# Recognizing a helix end and loop on a helix-turn-helix regulator

The end of a helix poses a particular chemical problem for a binder. Its last backbone carbonyls lack partners within the helix, and a protein that covers them, along with any charged side chains nearby, must make up for the water it displaces. In this helix-turn-helix transcriptional regulator from Pseudomonadota, the site comprised a basic helix ending in serines, the short loop that followed, and the end of a neighbouring helix. The binder was an antibody Fv.

Target sequence: MATTLSVRLRRLRKSSSLTMEGLAQAAGISKSYVWELENREVPHLSAKVLVDLAKALGVTIQDLLGEPPPVKASPEDLRFFRKYVGMDRADKDRLRKMVDLFDQPAAKHVARAR

Starting heavy-chain and light-chain sequences: VH: DVQLQESGPGLVKPSQSLSLTCSVTGYSITDESHWNWIRQFPGNKLEWMGYIDYDGDIYYNPSLKNRVSITRDTSKNQFFLKLNSVTAEDTARYYCTRLTDGIGYWGQGTLVTVSA VL: DIVMTQSQKFMSTSVGDRVSITCKASQNVNRFLAWYQQKPGQSPKLLIYSASNRFTGVPDRFTGSGSGTDFTLTINNMKSEDLADYFCQQHIGGPITFGAGTKLELK

All structures and changes in binding described here came from computation, not measurement. Residues are numbered sequentially along each chain, without an antibody numbering scheme. Each mutant was made from the best design up to that point, called the parent.

## Heavy-chain L99Q

Heavy-chain L99, in CDR-H3, lay against S17 in the target loop, and the edit replaced it with glutamine. The predicted effect was a far looser hold on the target.

The mutant could not be placed reliably, so its contacts were unknown. An amide is costly to remove from water unless it finds hydrogen-bond partners, and this position may have offered none. Leucine was retained.

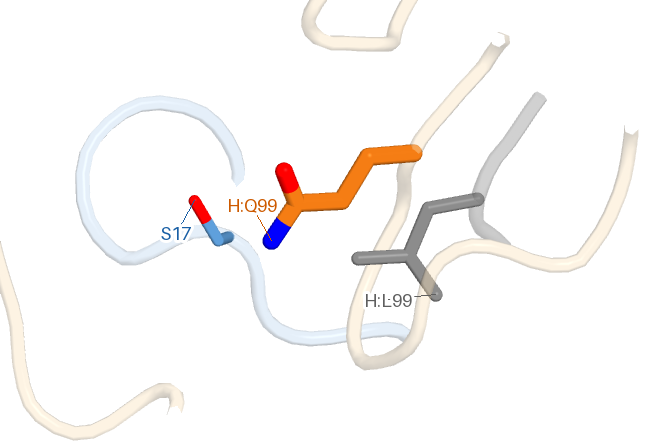
Heavy-chain L99Q beside target S17, with the old side chain in gray, the new one in orange and the target in blue. Throughout, dashed lines are the polar contacts of just the one model drawn; only those that persist from model to model count as bonds in the text.

## Heavy-chain D31G

Heavy-chain D31, in CDR-H1, had no persistent contact with the target. With glycine in its place, the interaction was predicted to be favoured.

G31 made no lasting contact either, so the contacts did not explain the gain. Glycine may have let the loop relax, or removing a charge may have eased repulsion from the adjacent heavy-chain E32. This mutant became the parent.

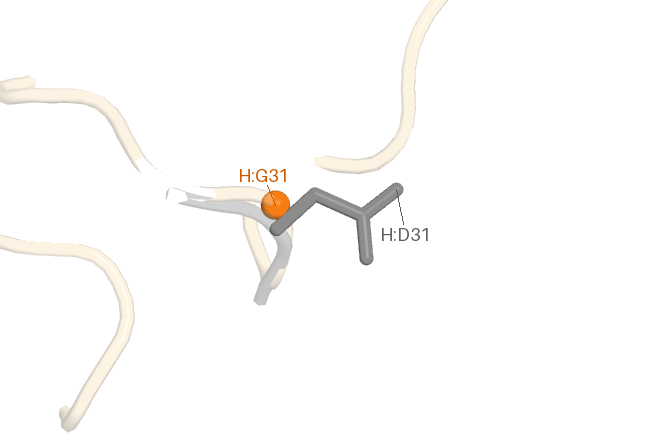
Heavy-chain D31G, with no target residue near enough to be drawn.

## Light-chain G93N

Light-chain G93, in CDR-L3, grazed target S15 and S16 at the helix end. When it was changed to asparagine, the modelled interaction suffered.

N93 brushed only S15, and the binder shifted on the target, while the backbone of light-chain I92 gained a hydrogen bond to target S16. The loop may have lacked room for a side chain, or relied on backbone angles that glycine adopts most easily. The edit was dropped.

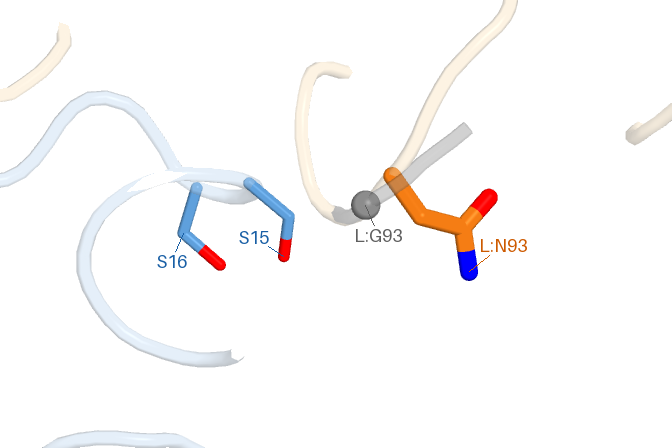
Light-chain G93N with target S15 and S16.

## Heavy-chain D55Y

Heavy-chain D55, in CDR-H2, formed salt bridges with target R10 and K14. Its replacement by tyrosine merited a look, because it impaired predicted binding.

Y55 rested against K14 and hydrogen-bonded to it, but the position no longer supplied a charge. A neutral ring was probably a poor exchange for a carboxylate on so basic a helix face. The parent was kept.

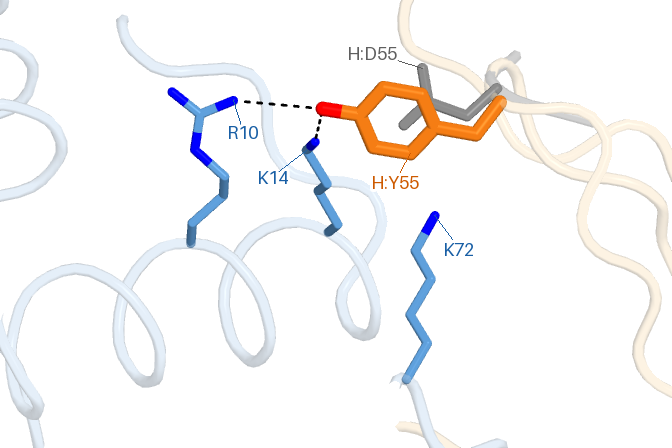
Heavy-chain D55Y with target R10, K14 and K72, the parent overlaid on the mutant's pose.

## Heavy-chain H34W

Heavy-chain H34, in CDR-H1, hydrogen-bonded to the backbone of target K14 and, in the parent, lay against S15 and S17. The edit was to tryptophan, and the computed hold on the target became tighter.

W34 preserved the hydrogen bond and packed against target K14, S17, L18 and T19. The binder settled differently, bringing light-chain I92 against target G58. Indole, like imidazole, can offer a ring NH to a carbonyl, and its broader surface probably helped by covering more of the loop. The edit was carried forward alongside heavy-chain D31G.

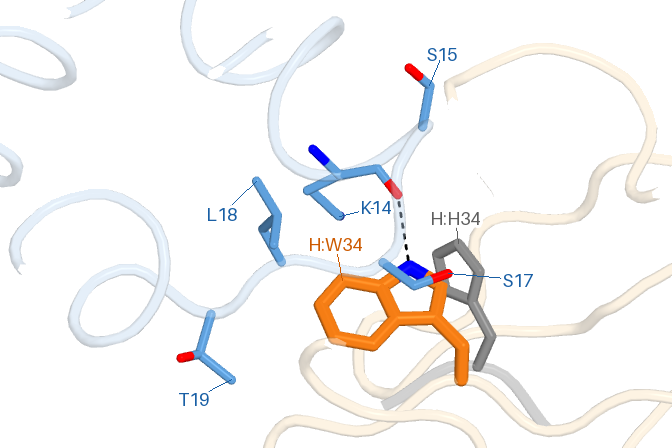
Heavy-chain H34W with target K14, S15, S17, L18 and T19.

## Heavy-chain Y54T

Heavy-chain Y54, set among the aspartates of CDR-H2, packed against target K14. With threonine there, the interaction was predicted to be strongly disfavoured.

No dependable bound arrangement emerged. An aromatic ring can lie along the methylene groups of a lysine while carboxylates engage its tip, and threonine was presumably too short to do this. Tyrosine stayed.

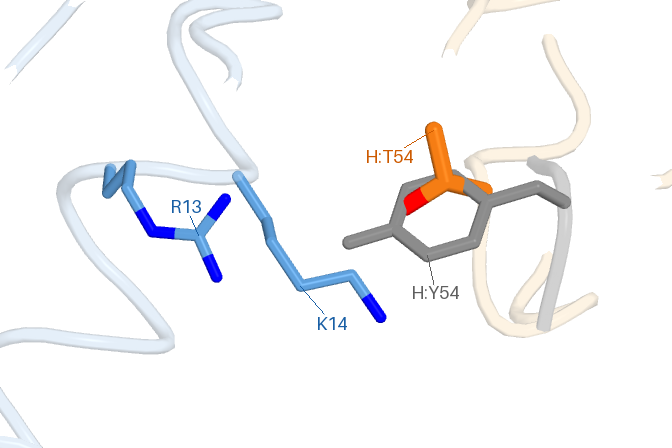
Heavy-chain Y54T with target R13 and K14, the mutant overlaid on the parent's pose.

## Heavy-chain E32L

Heavy-chain E32, in CDR-H1, formed a salt bridge with target R13, lay against T19 and hydrogen-bonded to the backbone of M20. On its exchange for leucine, the predicted interaction suffered badly.

L32 found no stable contact. The binder moved, so that light-chain N30 lost its packing against target G58, and light-chain F32 its packing against target S16 and L57. Leucine can neither pair with arginine nor accept a hydrogen bond through its side chain, and the distant losses suggested that glutamate had helped orient the whole Fv. The edit was discarded.

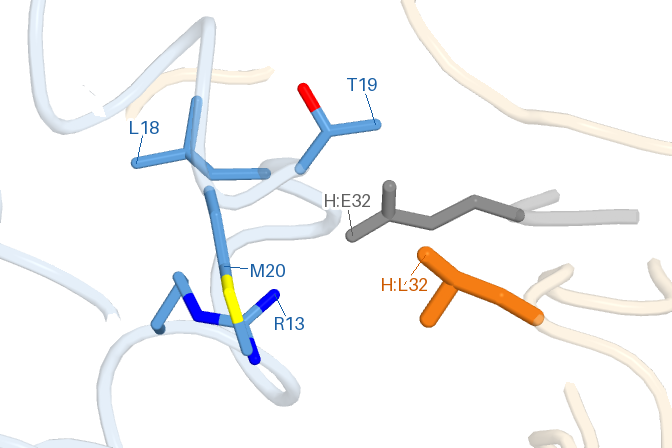
Heavy-chain E32L with target R13, L18, T19 and M20.

## Heavy-chain D55L

Heavy-chain D55, still paired with target R10 and K14, was next changed to leucine. This mutant was instructive because it weakened modelled binding.

L55 only skimmed those residues. Heavy-chain Y54 no longer packed against target K14, nor light-chain I92 against target G58, and the backbone of light-chain G93 lost a hydrogen bond to target S16. Leucine branches as aspartate does but is uncharged, so this result, like that for tyrosine, pointed to the value of the charge. Aspartate was retained.

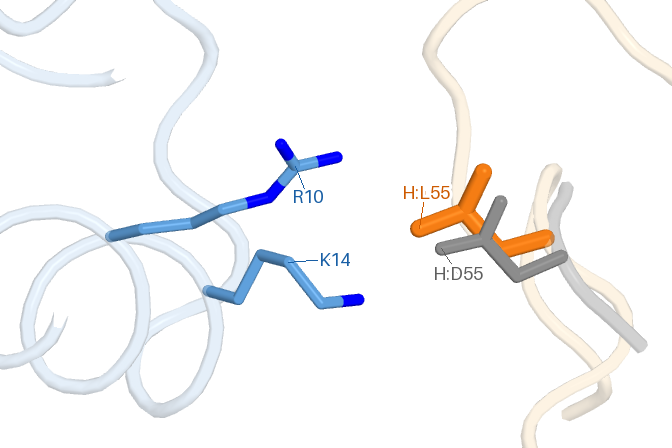
Heavy-chain D55L with target R10 and K14, the parent overlaid on the mutant's pose.

## Heavy-chain T100A

Heavy-chain T100, in CDR-H3, made only glancing contact with target S17 and T19. The edit trimmed it to alanine, and the predicted effect was a tighter hold.

A100 touched the same residues just as lightly, and heavy-chain D55 lost its salt bridge to target R10. These contacts did not account for the improvement, although they suggested that the bridge to R10 was dispensable. The parent now carried heavy-chain D31G/H34W/T100A.

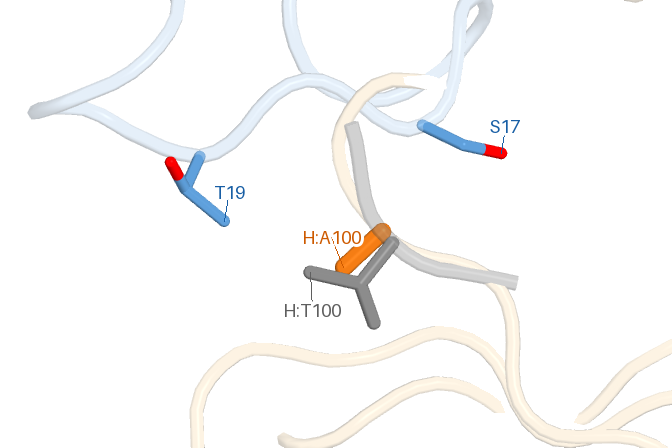
Heavy-chain T100A with target S17 and T19.

## Light-chain I92S

Light-chain I92, in CDR-L3, lightly touched target S16 and G58 in this parent. With serine substituted, the interaction was expected to be essentially unaffected.

S92 made backbone hydrogen bonds to target S16 and K108, and the bridge from heavy-chain D55 to target R10 returned. The isoleucine side chain apparently contributed little, and the new polar contacts may only have repaid the cost of displacing water. The edit was not adopted.

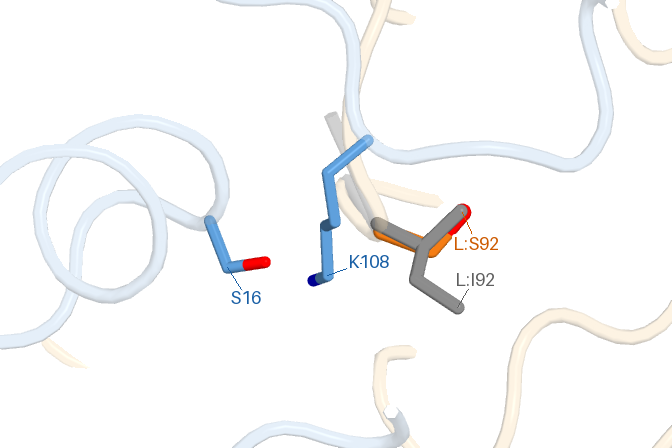
Light-chain I92S with target S16 and K108, the parent overlaid on the mutant's pose.

## Light-chain R31N

Light-chain R31, in CDR-L1, had no consistent partner on the target. When it became asparagine, the computed interaction was about the same.

N31 likewise made no sustained contact. Removing a positive charge might help against a basic site, but this side chain probably lay too far away to matter. The parent stood.

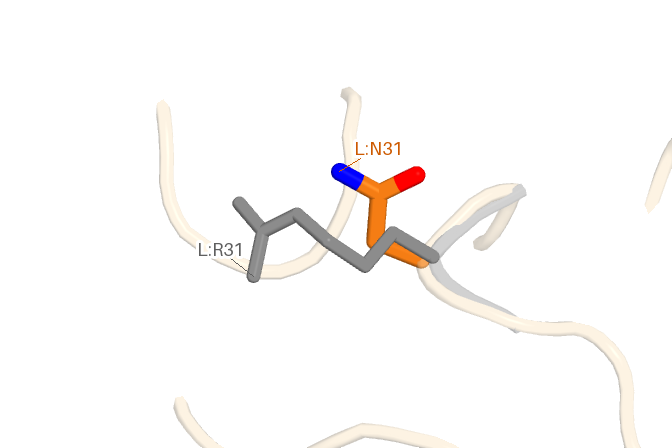
Light-chain R31N, with no target residue near enough to be drawn.

## Heavy-chain D101S

Heavy-chain D101, in CDR-H3, shared a backbone-to-backbone hydrogen bond with target S17. It also packed against target T19 and hydrogen-bonded to both its backbone and its side chain. The edit to serine deserved attention, because it severely impaired predicted binding.

The mutant had no trustworthy placement on the target. A carboxylate can accept hydrogen bonds from a backbone NH and a hydroxyl at once, an arrangement that the shorter, neutral serine probably could not reproduce. The edit was set aside.

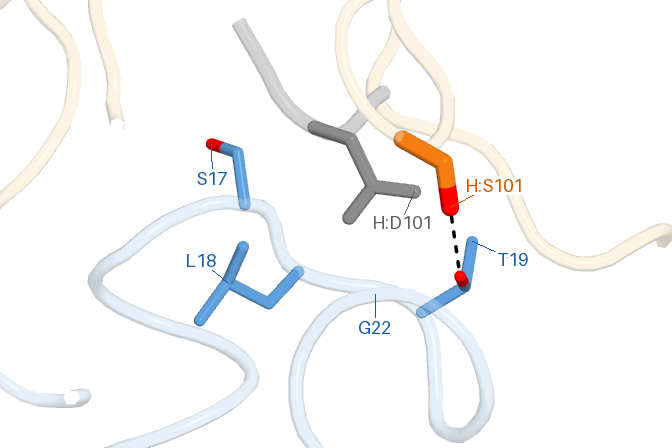
Heavy-chain D101S with target S17, L18, T19 and G22.

## Heavy-chain G102V

Heavy-chain G102, also in CDR-H3, made no regular contact with the target. The change was to valine, and the modelled hold grew looser.

V102 did not engage the target either, leaving no explanation in the contacts. A side chain here may have restricted the loop that presented heavy-chain D101. Glycine was kept.

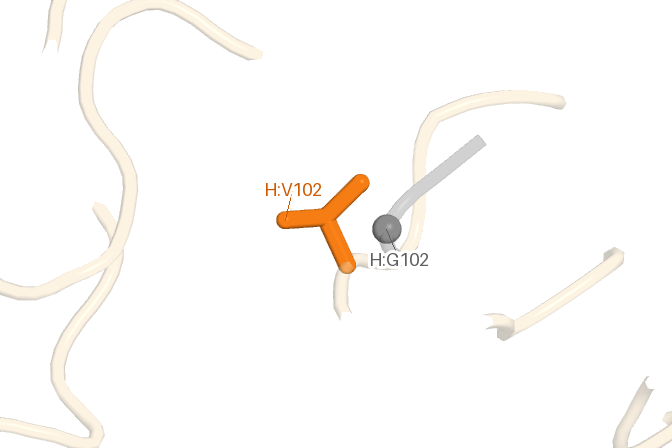
Heavy-chain G102V, with no target residue near enough to be drawn.

## Heavy-chain G102R

The same heavy-chain glycine, without a target partner of its own, was then replaced by the long, flexible arginine. In this mutant, the interaction was predicted to be disfavoured.

R102 reached target Q25 with a hydrogen bond, and the binder changed position. Heavy-chain Y54 gained a hydrogen bond to target R13, heavy-chain D55 regained target R10, and the packing of heavy-chain D101 moved from target T19 to L18. Packing was lost between heavy-chain L99 and target S17, and between light-chain N30 and target G58. That such different replacements both fell short suggested that the loop's shape depended on glycine, which remained in the parent.

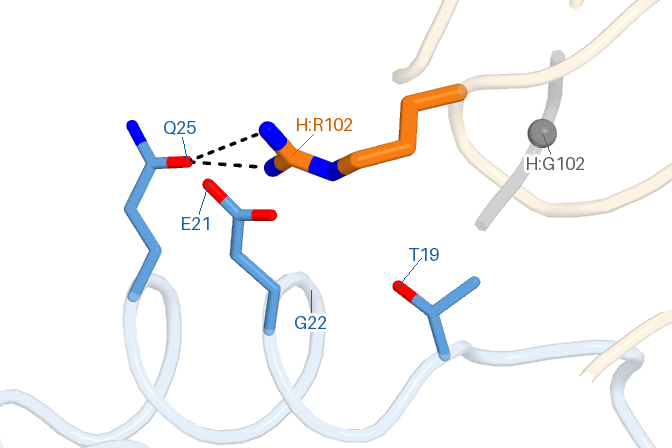
Heavy-chain G102R with target T19, E21, G22 and Q25, the parent overlaid on the mutant's pose.

## Heavy-chain D101Y

Heavy-chain D101, which engaged the target loop at S17 and T19, was changed to tyrosine. The computed interaction suffered greatly.

Y101 still hydrogen-bonded to T19, but lost the packing against it and the bonds to the backbone of S17 and T19. The return of the bridge from heavy-chain D55 to target R10 did not compensate. Taken with the serine mutant, this implied that the loop called for a compact carboxylate, which a hydroxyl on neither a short nor a long side chain could replace. Aspartate stayed.

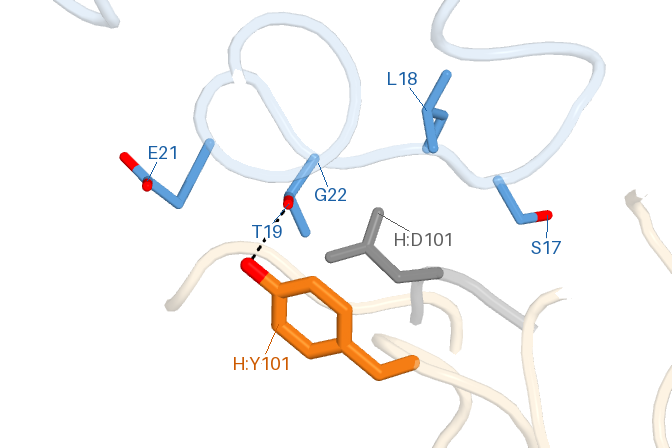
Heavy-chain D101Y with target S17, L18, T19, E21 and G22.

## Heavy-chain L99T

Heavy-chain L99, still resting against target S17, was replaced by threonine. The mutant was worth noting because it scarcely moved predicted binding.

T99 only brushed S17, and heavy-chain D55 again paired with target R10. Close packing by leucine therefore seemed inessential, and polarity alone could not explain the glutamine result. Glutamine's length or its amide may have been the difficulty, although it was tried in an earlier parent. The edit was not carried forward.

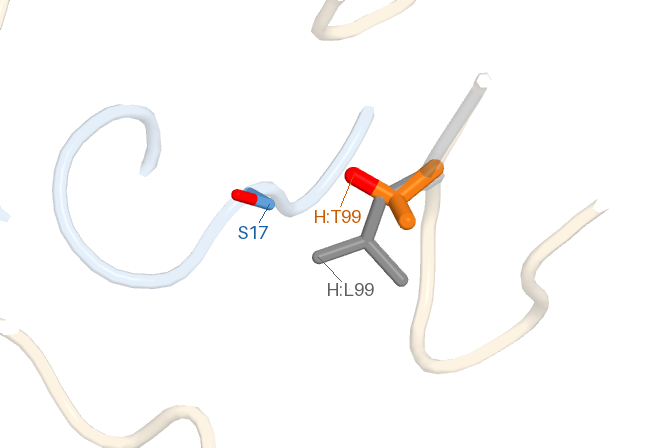
Heavy-chain L99T with target S17, the parent overlaid on the mutant's pose.

## Light-chain G93A

Light-chain G93, in faint contact with target S15 and S16, was changed to alanine, adding just a methyl group. The predicted effect was a looser hold.

Like asparagine before it, A93 grazed only S15, and the binder shifted. Heavy-chain D55 recovered its bridge to target R10. A penalty for so small an addition supported the inference that this turn needed glycine's small size or backbone freedom. The parent was unchanged.

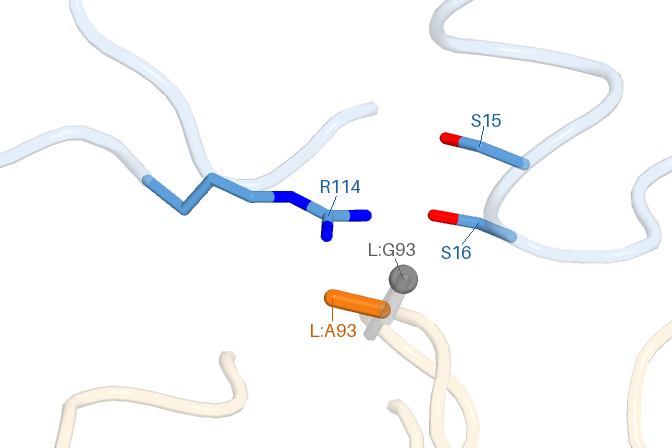
Light-chain G93A with target S15, S16 and R114.

## Heavy-chain Y54V

Heavy-chain Y54, lying against target K14, was exchanged for valine. Under this edit, the modelled interaction was heavily disfavoured.

V54 kept no steady contact, and light-chain N30 lost its hydrogen bond to the backbone of target K55, although heavy-chain D55 regained target R10. Valine and threonine have similar shapes but different polarity, so their shared result most likely reflected the loss of the ring's reach and surface. Tyrosine was retained.

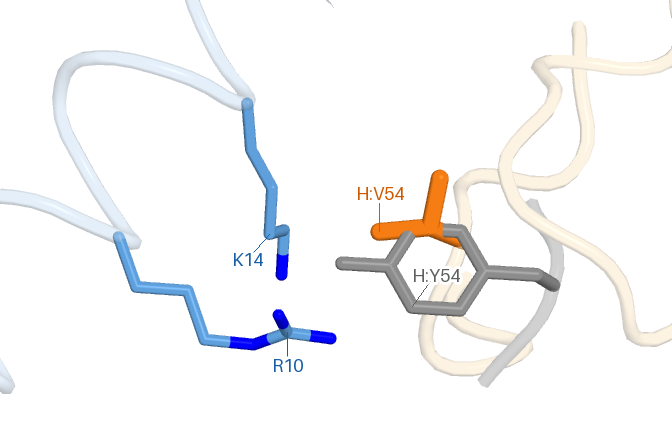
Heavy-chain Y54V with target R10 and K14, the parent overlaid on the mutant's pose.

## The resulting design and the preferences of the site

The best design carried heavy-chain D31G/H34W/T100A with the original light chain. It was predicted to bind far better than the starting Fv, and its interface was modelled with confidence.

Final sequences: VH: DVQLQESGPGLVKPSQSLSLTCSVTGYSITGESWWNWIRQFPGNKLEWMGYIDYDGDIYYNPSLKNRVSITRDTSKNQFFLKLNSVTAEDTARYYCTRLADGIGYWGQGTLVTVSA VL: DIVMTQSQKFMSTSVGDRVSITCKASQNVNRFLAWYQQKPGQSPKLLIYSASNRFTGVPDRFTGSGSGTDFTLTINNMKSEDLADYFCQQHIGGPITFGAGTKLELK

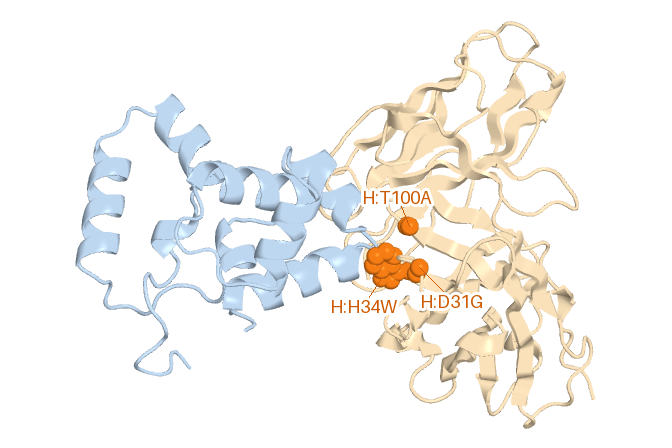
The whole final complex, with the target in pale blue, the binder in pale orange and the side chains that differ from the start as orange spheres.

Against the basic helix, the predictions favoured carboxylates supported by an aromatic ring. Heavy-chain E32 paired with target R13 and reached the backbone of target M20, while heavy-chain D53, D55 and D57 gathered around target K14, with heavy-chain Y54 packed alongside. A salt bridge to target R10 appeared optional.

At the helix end and loop, they favoured side chains that satisfied the target's backbone: a broad ring with a hydrogen-bond donor at heavy-chain 34, and aspartate at heavy-chain 101. Light-chain N30, F32 and H91 completed the interface around target S16, L18 and the neighbouring helix end. Like heavy-chain D53 and D57, they were never edited, so their roles rested on modelled contacts alone.

Beside these contacts, the predictions favoured small residues, namely glycine at heavy-chain 31 and 102 and light-chain 93, and alanine at heavy-chain 100. They tolerated threonine at heavy-chain 99, asparagine at light-chain 31 and serine at light-chain 92. They argued against neutralizing heavy-chain E32, D55 or D101, shortening heavy-chain Y54, putting glutamine at heavy-chain 99, or adding a side chain at heavy-chain 102 or light-chain 93, even when the edit brought a new hydrogen bond.